A leucine at the very end of the target's chain offered a binder two things at once: a greasy side chain to nestle against and backbone atoms to hydrogen-bond with. The target was a bacterial ArsR family transcriptional regulator, and the starting design was a 75-residue minibinder that met it mainly through the first of two helices. All structures and binding effects described here came from computation rather than experiment.

Target sequence: MRVMFNSTTSTKSETSEEFEIFKKPVPRLKHKIHQVSRNLKALSHPDRLKIVSLLINAEYTVQSLSKKIGLPQSTVSQHLSILRGSGLVDYRKDGPFSHYSLSNSYVSQLYLTAMQL

Starting binder sequence: DDRVVRIFKKLLELVEKAERRFDEVEKEAEETGASEEELEKAFEEVEKELLAEIIRFLQRAAEENGISLEFDLNN

Predicted complex (target, then binder):
Amino acid sequence: MRVMFNSTTSTKSETSEEFEIFKKPVPRLKHKIHQVSRNLKALSHPDRLKIVSLLINAEYTVQSLSKKIGLPQSTVSQHLSILRGSGLVDYRKDGPFSHYSLSNSYVSQLYLTAMQL
Amino acid sequence: DDRVVRIFKKLLELVEKAERRFDEVEKEAEETGASEEELEKAFEEVEKELLAEIIRFLQRAAEENGISLEFDLNN
């Protein structure tokens, strides 16, 4: 019954106000904070940090990461899924293989900055 | 590196606190009938508080390791 409350006031005015409500930064700020929280959760694990550190300089497959870190491929794949779900890594397909990389330079800078502390 | 993990875990705690503060501010705004401008200002205050806590934490961590930090709000 949104119409009932709109009909007691100018529809054009209410529509304009509702449009401005959708443009207000409140949903964007809340979304940004949730994104930061997901990124930090993904980075708060030693094995995922090792994966991120390797991806700073090169792309890797699940198999090559597994060999370099010394973890089973299924474990590495699970970590990569978590990192991808948080927006920290992406992949490109090359035939049957997925080559993982960091999504952008922000991720590498965040890791390297924390290493300095 | 256990130190880097600890840093990210502490940052996560601060962000989770801010997430709860956002929820509290939204709930109070609904209960009091606050305007959207009043709600936006309250969210900005939560963000400012979060940034201040993050800066203080990073400064303390840097001082403990003899490191000088510069903070640029554009980063």

Each candidate was made by substituting binder residues in the best design so far.

## Candidate 1: p.Glu16Asp

Glu16, on the binder's first helix, only grazed target Ser37 and Lys41. Shortened to aspartate, it gave a design predicted to bind worse, which was dropped. Asp16 hydrogen-bonded to target Ser37, but the binder shifted, perhaps at a cost that its new contacts could not repay.

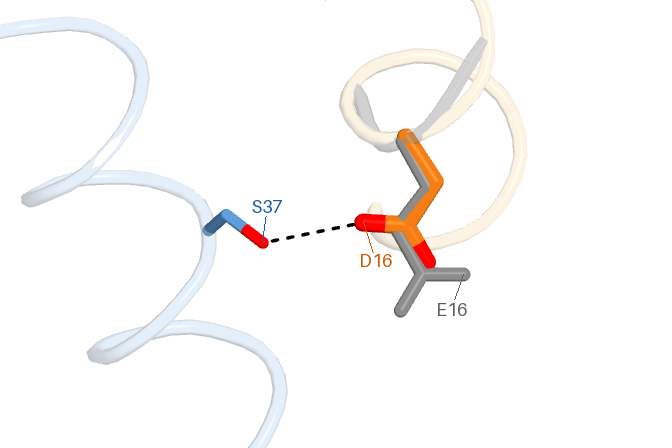
Close-up of p.Glu16Asp with target Ser37, showing the old side chain in gray, the new one in orange and the target in blue. In every panel, a dashed line is a polar contact in that particular model; a bond that most other predictions lack is treated as absent in the text.

## Candidate 2: p.Glu44Leu

On the second helix, binder Glu44 had no lasting contact with the target. The leucine version was predicted to bind better and became the best design so far. Leu44 only brushed target Leu29, so contacts explained little, though a nonpolar side chain may have suited that neighbor better than a charge.

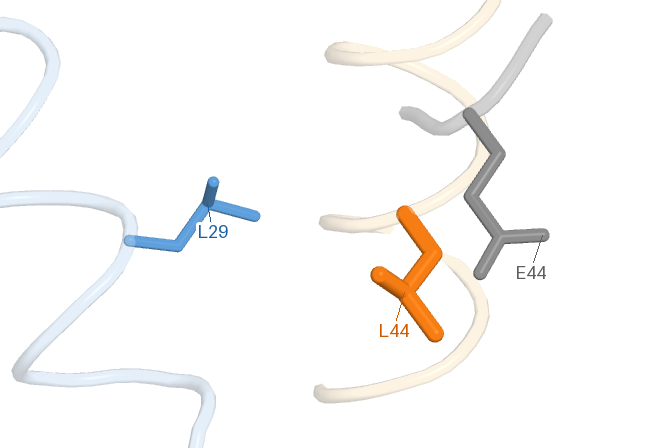
The p.Glu44Leu substitution beside target Leu29.

## Candidate 3: p.Leu12Lys + p.Glu40Met + p.Ala62Met

Binder Leu12 lay against target Ser37, Leu40 and Lys41. On the second helix, Glu40 met target Val26 and Ala62 skimmed target Leu117. Predicted binding was far worse, and the set was discarded.

Both methionines made nonpolar contacts, but Lys12 lost target Ser37 and binder Lys9 lost target Ser44. A positive charge beside target Lys41 was a plausible cause, though it was not tested alone.

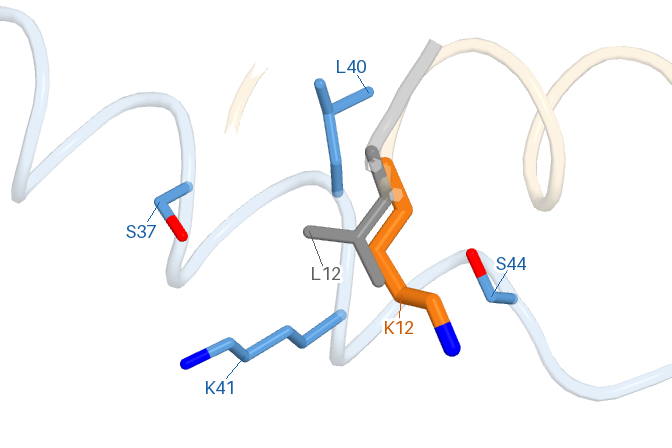
The p.Leu12Lys substitution among target Ser37, Leu40, Lys41 and Ser44.

## Candidate 4: p.Phe22Tyr

Phe22, on the binder's first helix, rested on target Leu29 and Ile33. Tyrosine added just a hydroxyl, yet the candidate was predicted to bind far worse, so phenylalanine stayed. The ring kept the same partners, leaving the drop unexplained, although a polar group may have been costly on this greasy patch.

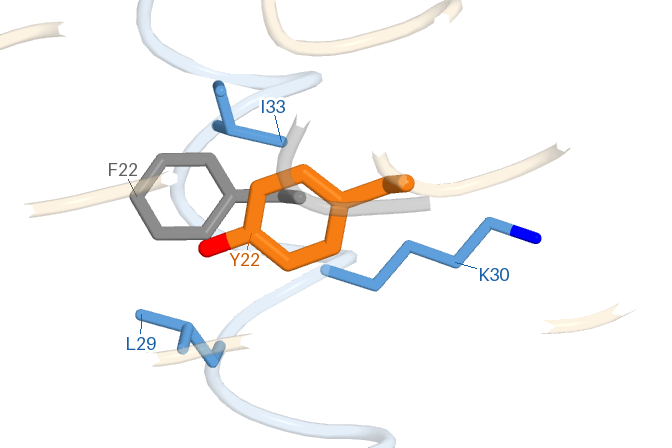
The p.Phe22Tyr substitution with target Leu29, Lys30 and Ile33.

## Candidate 5: p.Lys27Ala + p.Ala34Gly + p.Phe43Met

Of these binder residues, only Phe43 on the second helix had a steady partner, target Val26. Predicted binding hardly changed, and the set was not adopted. Met43 still touched target Val26, suggesting that this contact did not require a ring.

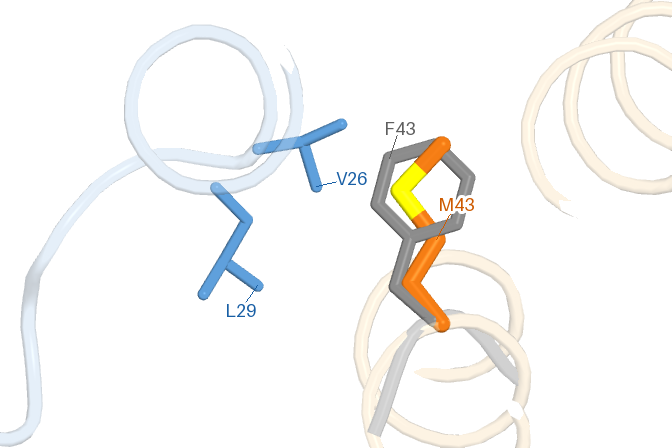
The p.Phe43Met substitution near target Val26 and Leu29.

## Candidate 6: p.Phe8His + p.Phe43Tyr

Phe8, on the binder's first helix, sat in a pocket formed by target Leu40, Leu43, Leu49, Leu110 and Ala114, while binder Phe43 touched target Val26. The pair was rejected because the design was predicted to bind far worse. It could no longer be placed reliably on the target. Polar histidine probably suited the oily pocket poorly, though the tyrosine may have contributed.

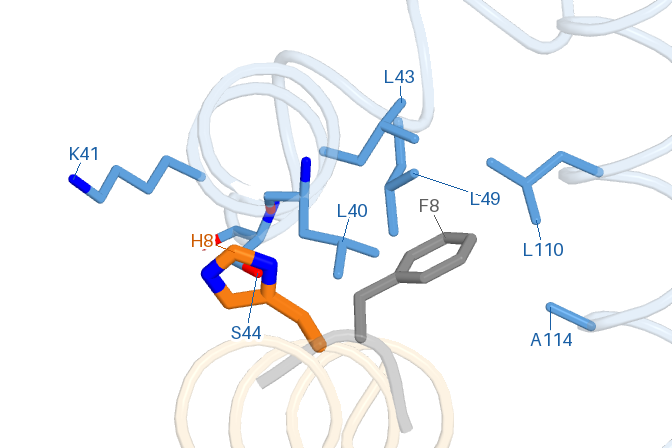
The p.Phe8His substitution with target Leu40, Leu43, Leu49, Leu110 and Ala114.

## Candidate 7: p.Glu16Gln + p.Phe57Tyr

Binder Glu16 lightly touched target Ser37 and Lys41, and binder Phe57 had no stable target contact. This candidate was predicted to bind about as well as before and was not kept. Gln16 preserved both light contacts. Given the earlier aspartate result, length may have mattered more than charge here.

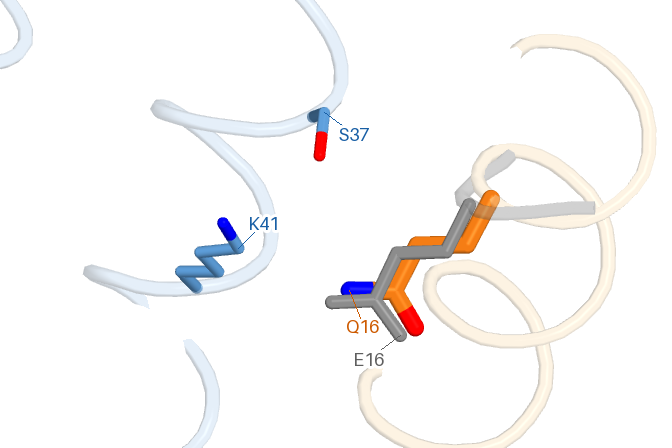
The p.Glu16Gln substitution beside target Ser37 and Lys41.

## Candidate 8: p.Ala34Phe + p.Ser35Leu

Ala34 and Ser35 sat in the loop between the binder's helices, without steady target partners. Enlarging both left predicted binding essentially unchanged, and the original loop stayed. Neither new side chain engaged the target, probably because it was out of reach.

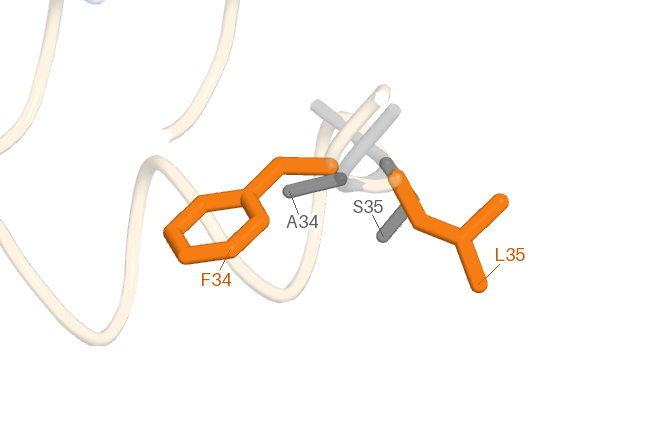
The p.Ala34Phe + p.Ser35Leu substitutions, with no target residue close enough to draw.

## Candidate 9: p.Val4Phe + p.Glu40Asp + p.Phe43Tyr

Early in the first helix, binder Val4 contacted target Leu49, Ala114 and Met115. Binder Glu40 and Phe43 both leaned on target Val26. The combination was predicted to bind worse and was set aside.

The binder shifted, Phe4 lost target Leu49, and both Asp40 and Tyr43 left target Val26 for the area around Pro27. A salt bridge from binder Asp23 to target Lys30 also disappeared. Phe4 may have been too bulky, but any of the substitutions could have been responsible.

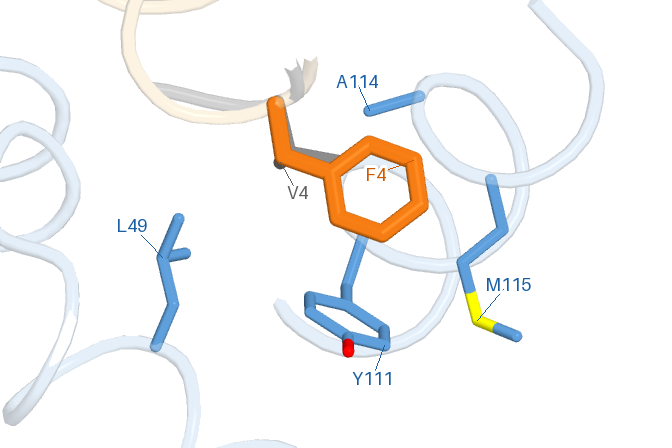
The p.Val4Phe substitution with target Leu49, Tyr111, Ala114 and Met115.

## Candidate 10: p.Phe8Gly

This substitution removed the binder ring that occupied the target's leucine-lined pocket. Modelled binding became far worse, and Phe8 was retained. No dependable arrangement of the complex emerged. Glycine presumably left the pocket empty and may also have loosened the helix.

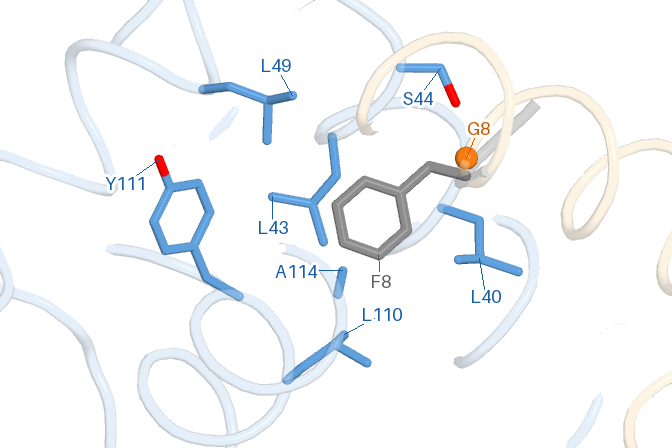
The p.Phe8Gly substitution amid target Leu40, Leu43, Leu49, Leu110 and Ala114.

## Candidate 11: p.Leu12Pro + p.Ala29Met + p.Ala34Leu

Binder Leu12 touched target Ser37, Leu40 and Lys41, whereas neither alanine had a regular target contact. Predicted to bind far worse, this candidate went no further. Its position on the target was uncertain. Proline lacks the backbone hydrogen that a helix relies on, making it the likeliest cause.

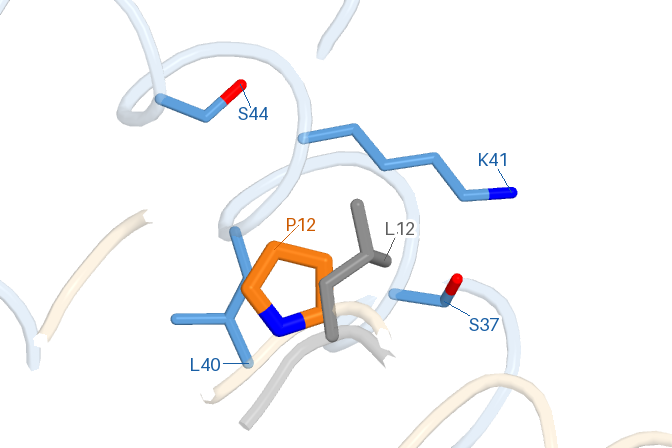
The p.Leu12Pro substitution with target Ser37, Leu40, Lys41 and Ser44.

## Candidate 12: p.Glu19His + p.Glu36Asp

On the first helix, binder Glu19 lay against target Ile33 and His34 and hydrogen-bonded to His34 and Ser37. On the second, binder Glu36 touched target Lys24. The prediction was for far worse binding, so both glutamates stayed.

His19 kept the packing but neither hydrogen bond, Asp36 lost its contact, and binder Ile67 parted from target Leu117. The missing hydrogen bonds were a likely reason, though the substitutions were not separated.

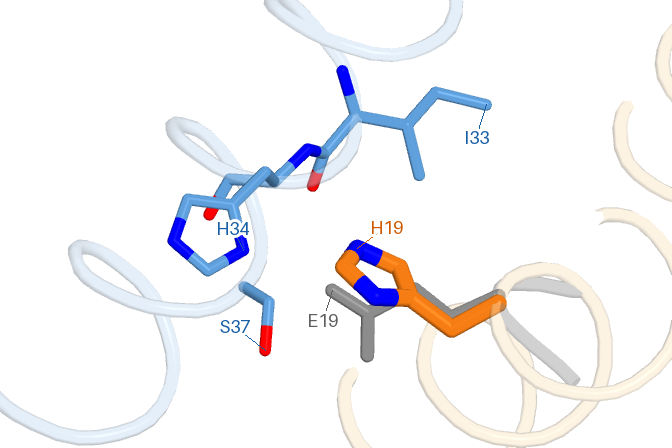
The p.Glu19His substitution beside target Ile33, His34 and Ser37.

## Candidate 13: p.Val4Leu + p.Phe43Met

Binder Val4 sat against target Leu49, Ala114 and Met115, and binder Phe43 against target Val26. With both replaced, the design was predicted to bind better, and the pair joined Leu44 in the best design so far.

Leu4 kept valine's partners and also reached target Tyr111, while Met43 stayed on target Val26. Leucine may have supplied extra reach without phenylalanine's bulk. Met43 had appeared in a neutral candidate, which pointed toward Leu4 without isolating it.

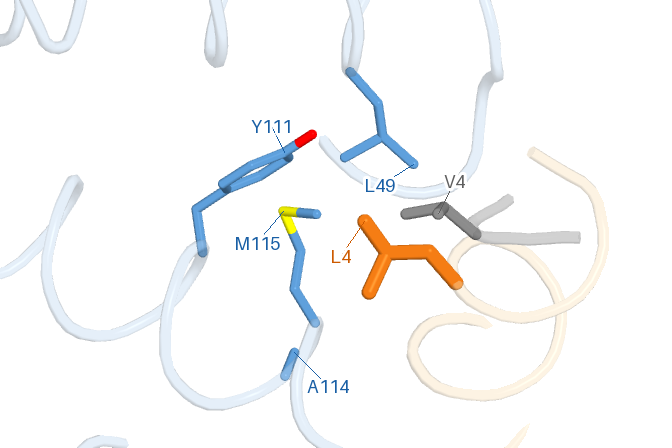
The p.Val4Leu substitution with target Leu49, Tyr111, Ala114 and Met115.

## Candidate 14: p.Lys10Arg + p.Glu40Leu + p.Ile67Val

Binder Lys10 had no steady partner, Glu40 now lay against target Pro25 and Val26, and Ile67 in the binder's tail touched target Gln116. Better binding was predicted, and all three substitutions were carried forward. Their contact partners did not change. One possible explanation was that binder Leu40 matched the nonpolar proline and valine better than glutamate had.

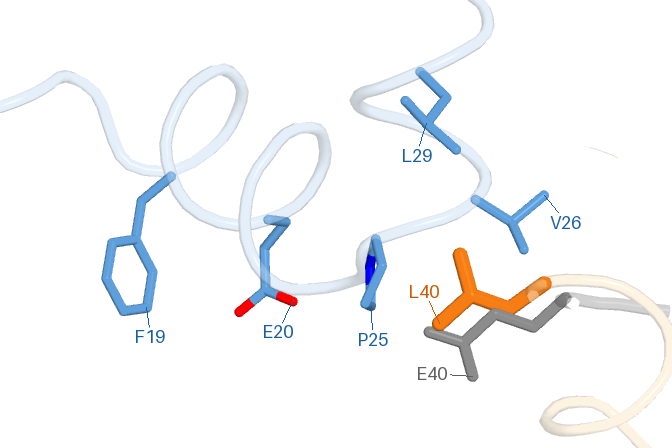
The p.Glu40Leu substitution near target Pro25, Val26 and Leu29.

## Candidate 15: p.Leu12Val + p.Glu26Lys

Binder Leu12 contacted target Ser37, Leu40 and Lys41, and farther along the helix, binder Glu26 formed a salt bridge with target Lys30. This design was predicted to bind far worse and was dropped.

Lys26 lost the bridge, Val12 fell short of target Ser37, and binder Glu19 lost its hydrogen bond to that serine. A new bridge from binder Glu16 to target Lys41 evidently did not compensate. Charge repulsion and looser packing may both have contributed.

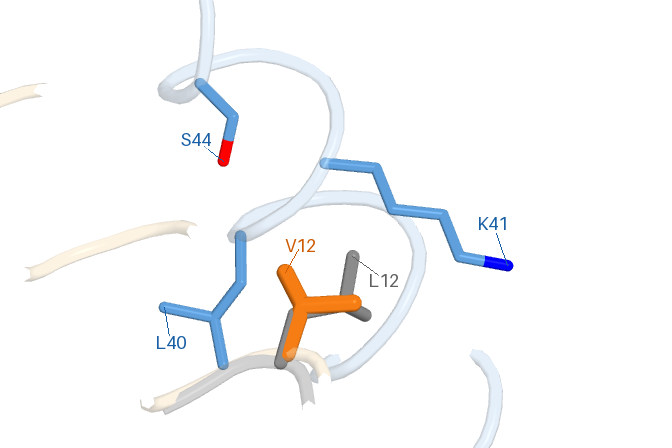
The p.Leu12Val substitution with target Leu40, Lys41 and Ser44.

## Candidate 16: p.Leu12Ile + p.Glu26Asp + p.Leu40Phe

Binder Leu12 again started against target Ser37, Leu40 and Lys41, with Glu26 paired to target Lys30. The binder's own Leu40 covered target Pro25 and Val26. Although each substitution kept its chemical class, predicted binding was far worse, and none was kept.

Asp26 preserved the salt bridge and Phe40 added target Leu29, but Ile12 lost target Ser37. Elsewhere, despite some new contacts, binder Leu4 lost target Leu49 and Tyr111, and binder Phe8 lost target Leu110. The altered shapes may have disturbed how the first helix was seated.

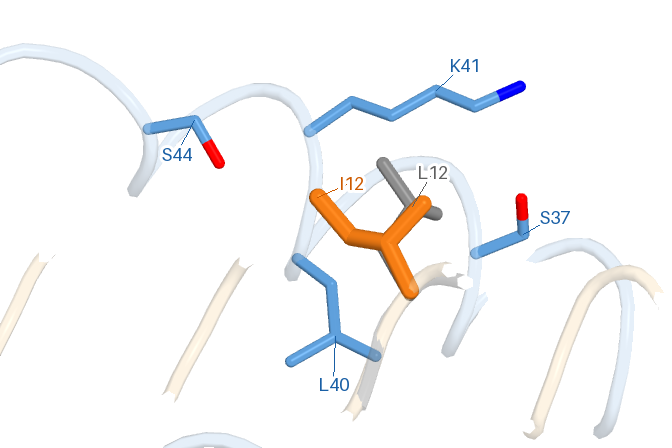
The p.Leu12Ile substitution among target Ser37, Leu40, Lys41 and Ser44.

## What the target wanted

Candidate 14 was the best overall, carrying p.Val4Leu + p.Lys10Arg + p.Glu40Leu + p.Phe43Met + p.Glu44Leu + p.Ile67Val. It was predicted to bind far better than the starting design, with a confidently modelled interface.

Final binder sequence: DDRLVRIFKRLLELVEKAERRFDEVEKEAEETGASEEELLKAMLEVEKELLAEIIRFLQRAAEENGVSLEFDLNN

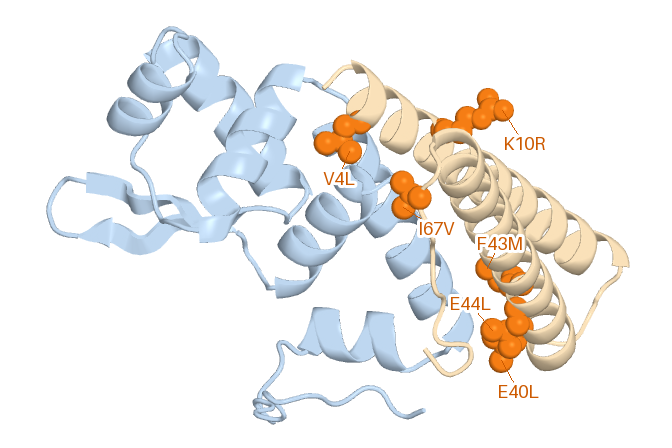
The whole final complex, with the target in pale blue, the binder in pale orange and side chains that differ from the start as orange spheres.

The predictions favored a first helix with a closely fitted nonpolar face: Leu4 reaching target Leu49 and Tyr111, Phe8 filling the leucine-lined pocket, Leu12 spanning target Ser37 to Lys41, and Phe22 on target Leu29 and Ile33. The best designs also kept Glu19 hydrogen-bonded to target His34 and Ser37, and Glu26 paired with target Lys30.

On the second helix, the predictions favored nonpolar side chains at binder positions 40, 43 and 44, facing target Pro25, Val26 and Leu29. Binder Arg3 and Asn65 held the backbone of the target's terminal Leu117, though neither was varied.

The clearest things to avoid were removing the ring at binder position 8, adding a hydroxyl at 22 and, less severely, shortening 16. Combined substitutions also argued, less directly, against replacing Leu12 or Glu19, reversing the charge at 26, or putting a bulky ring at 4.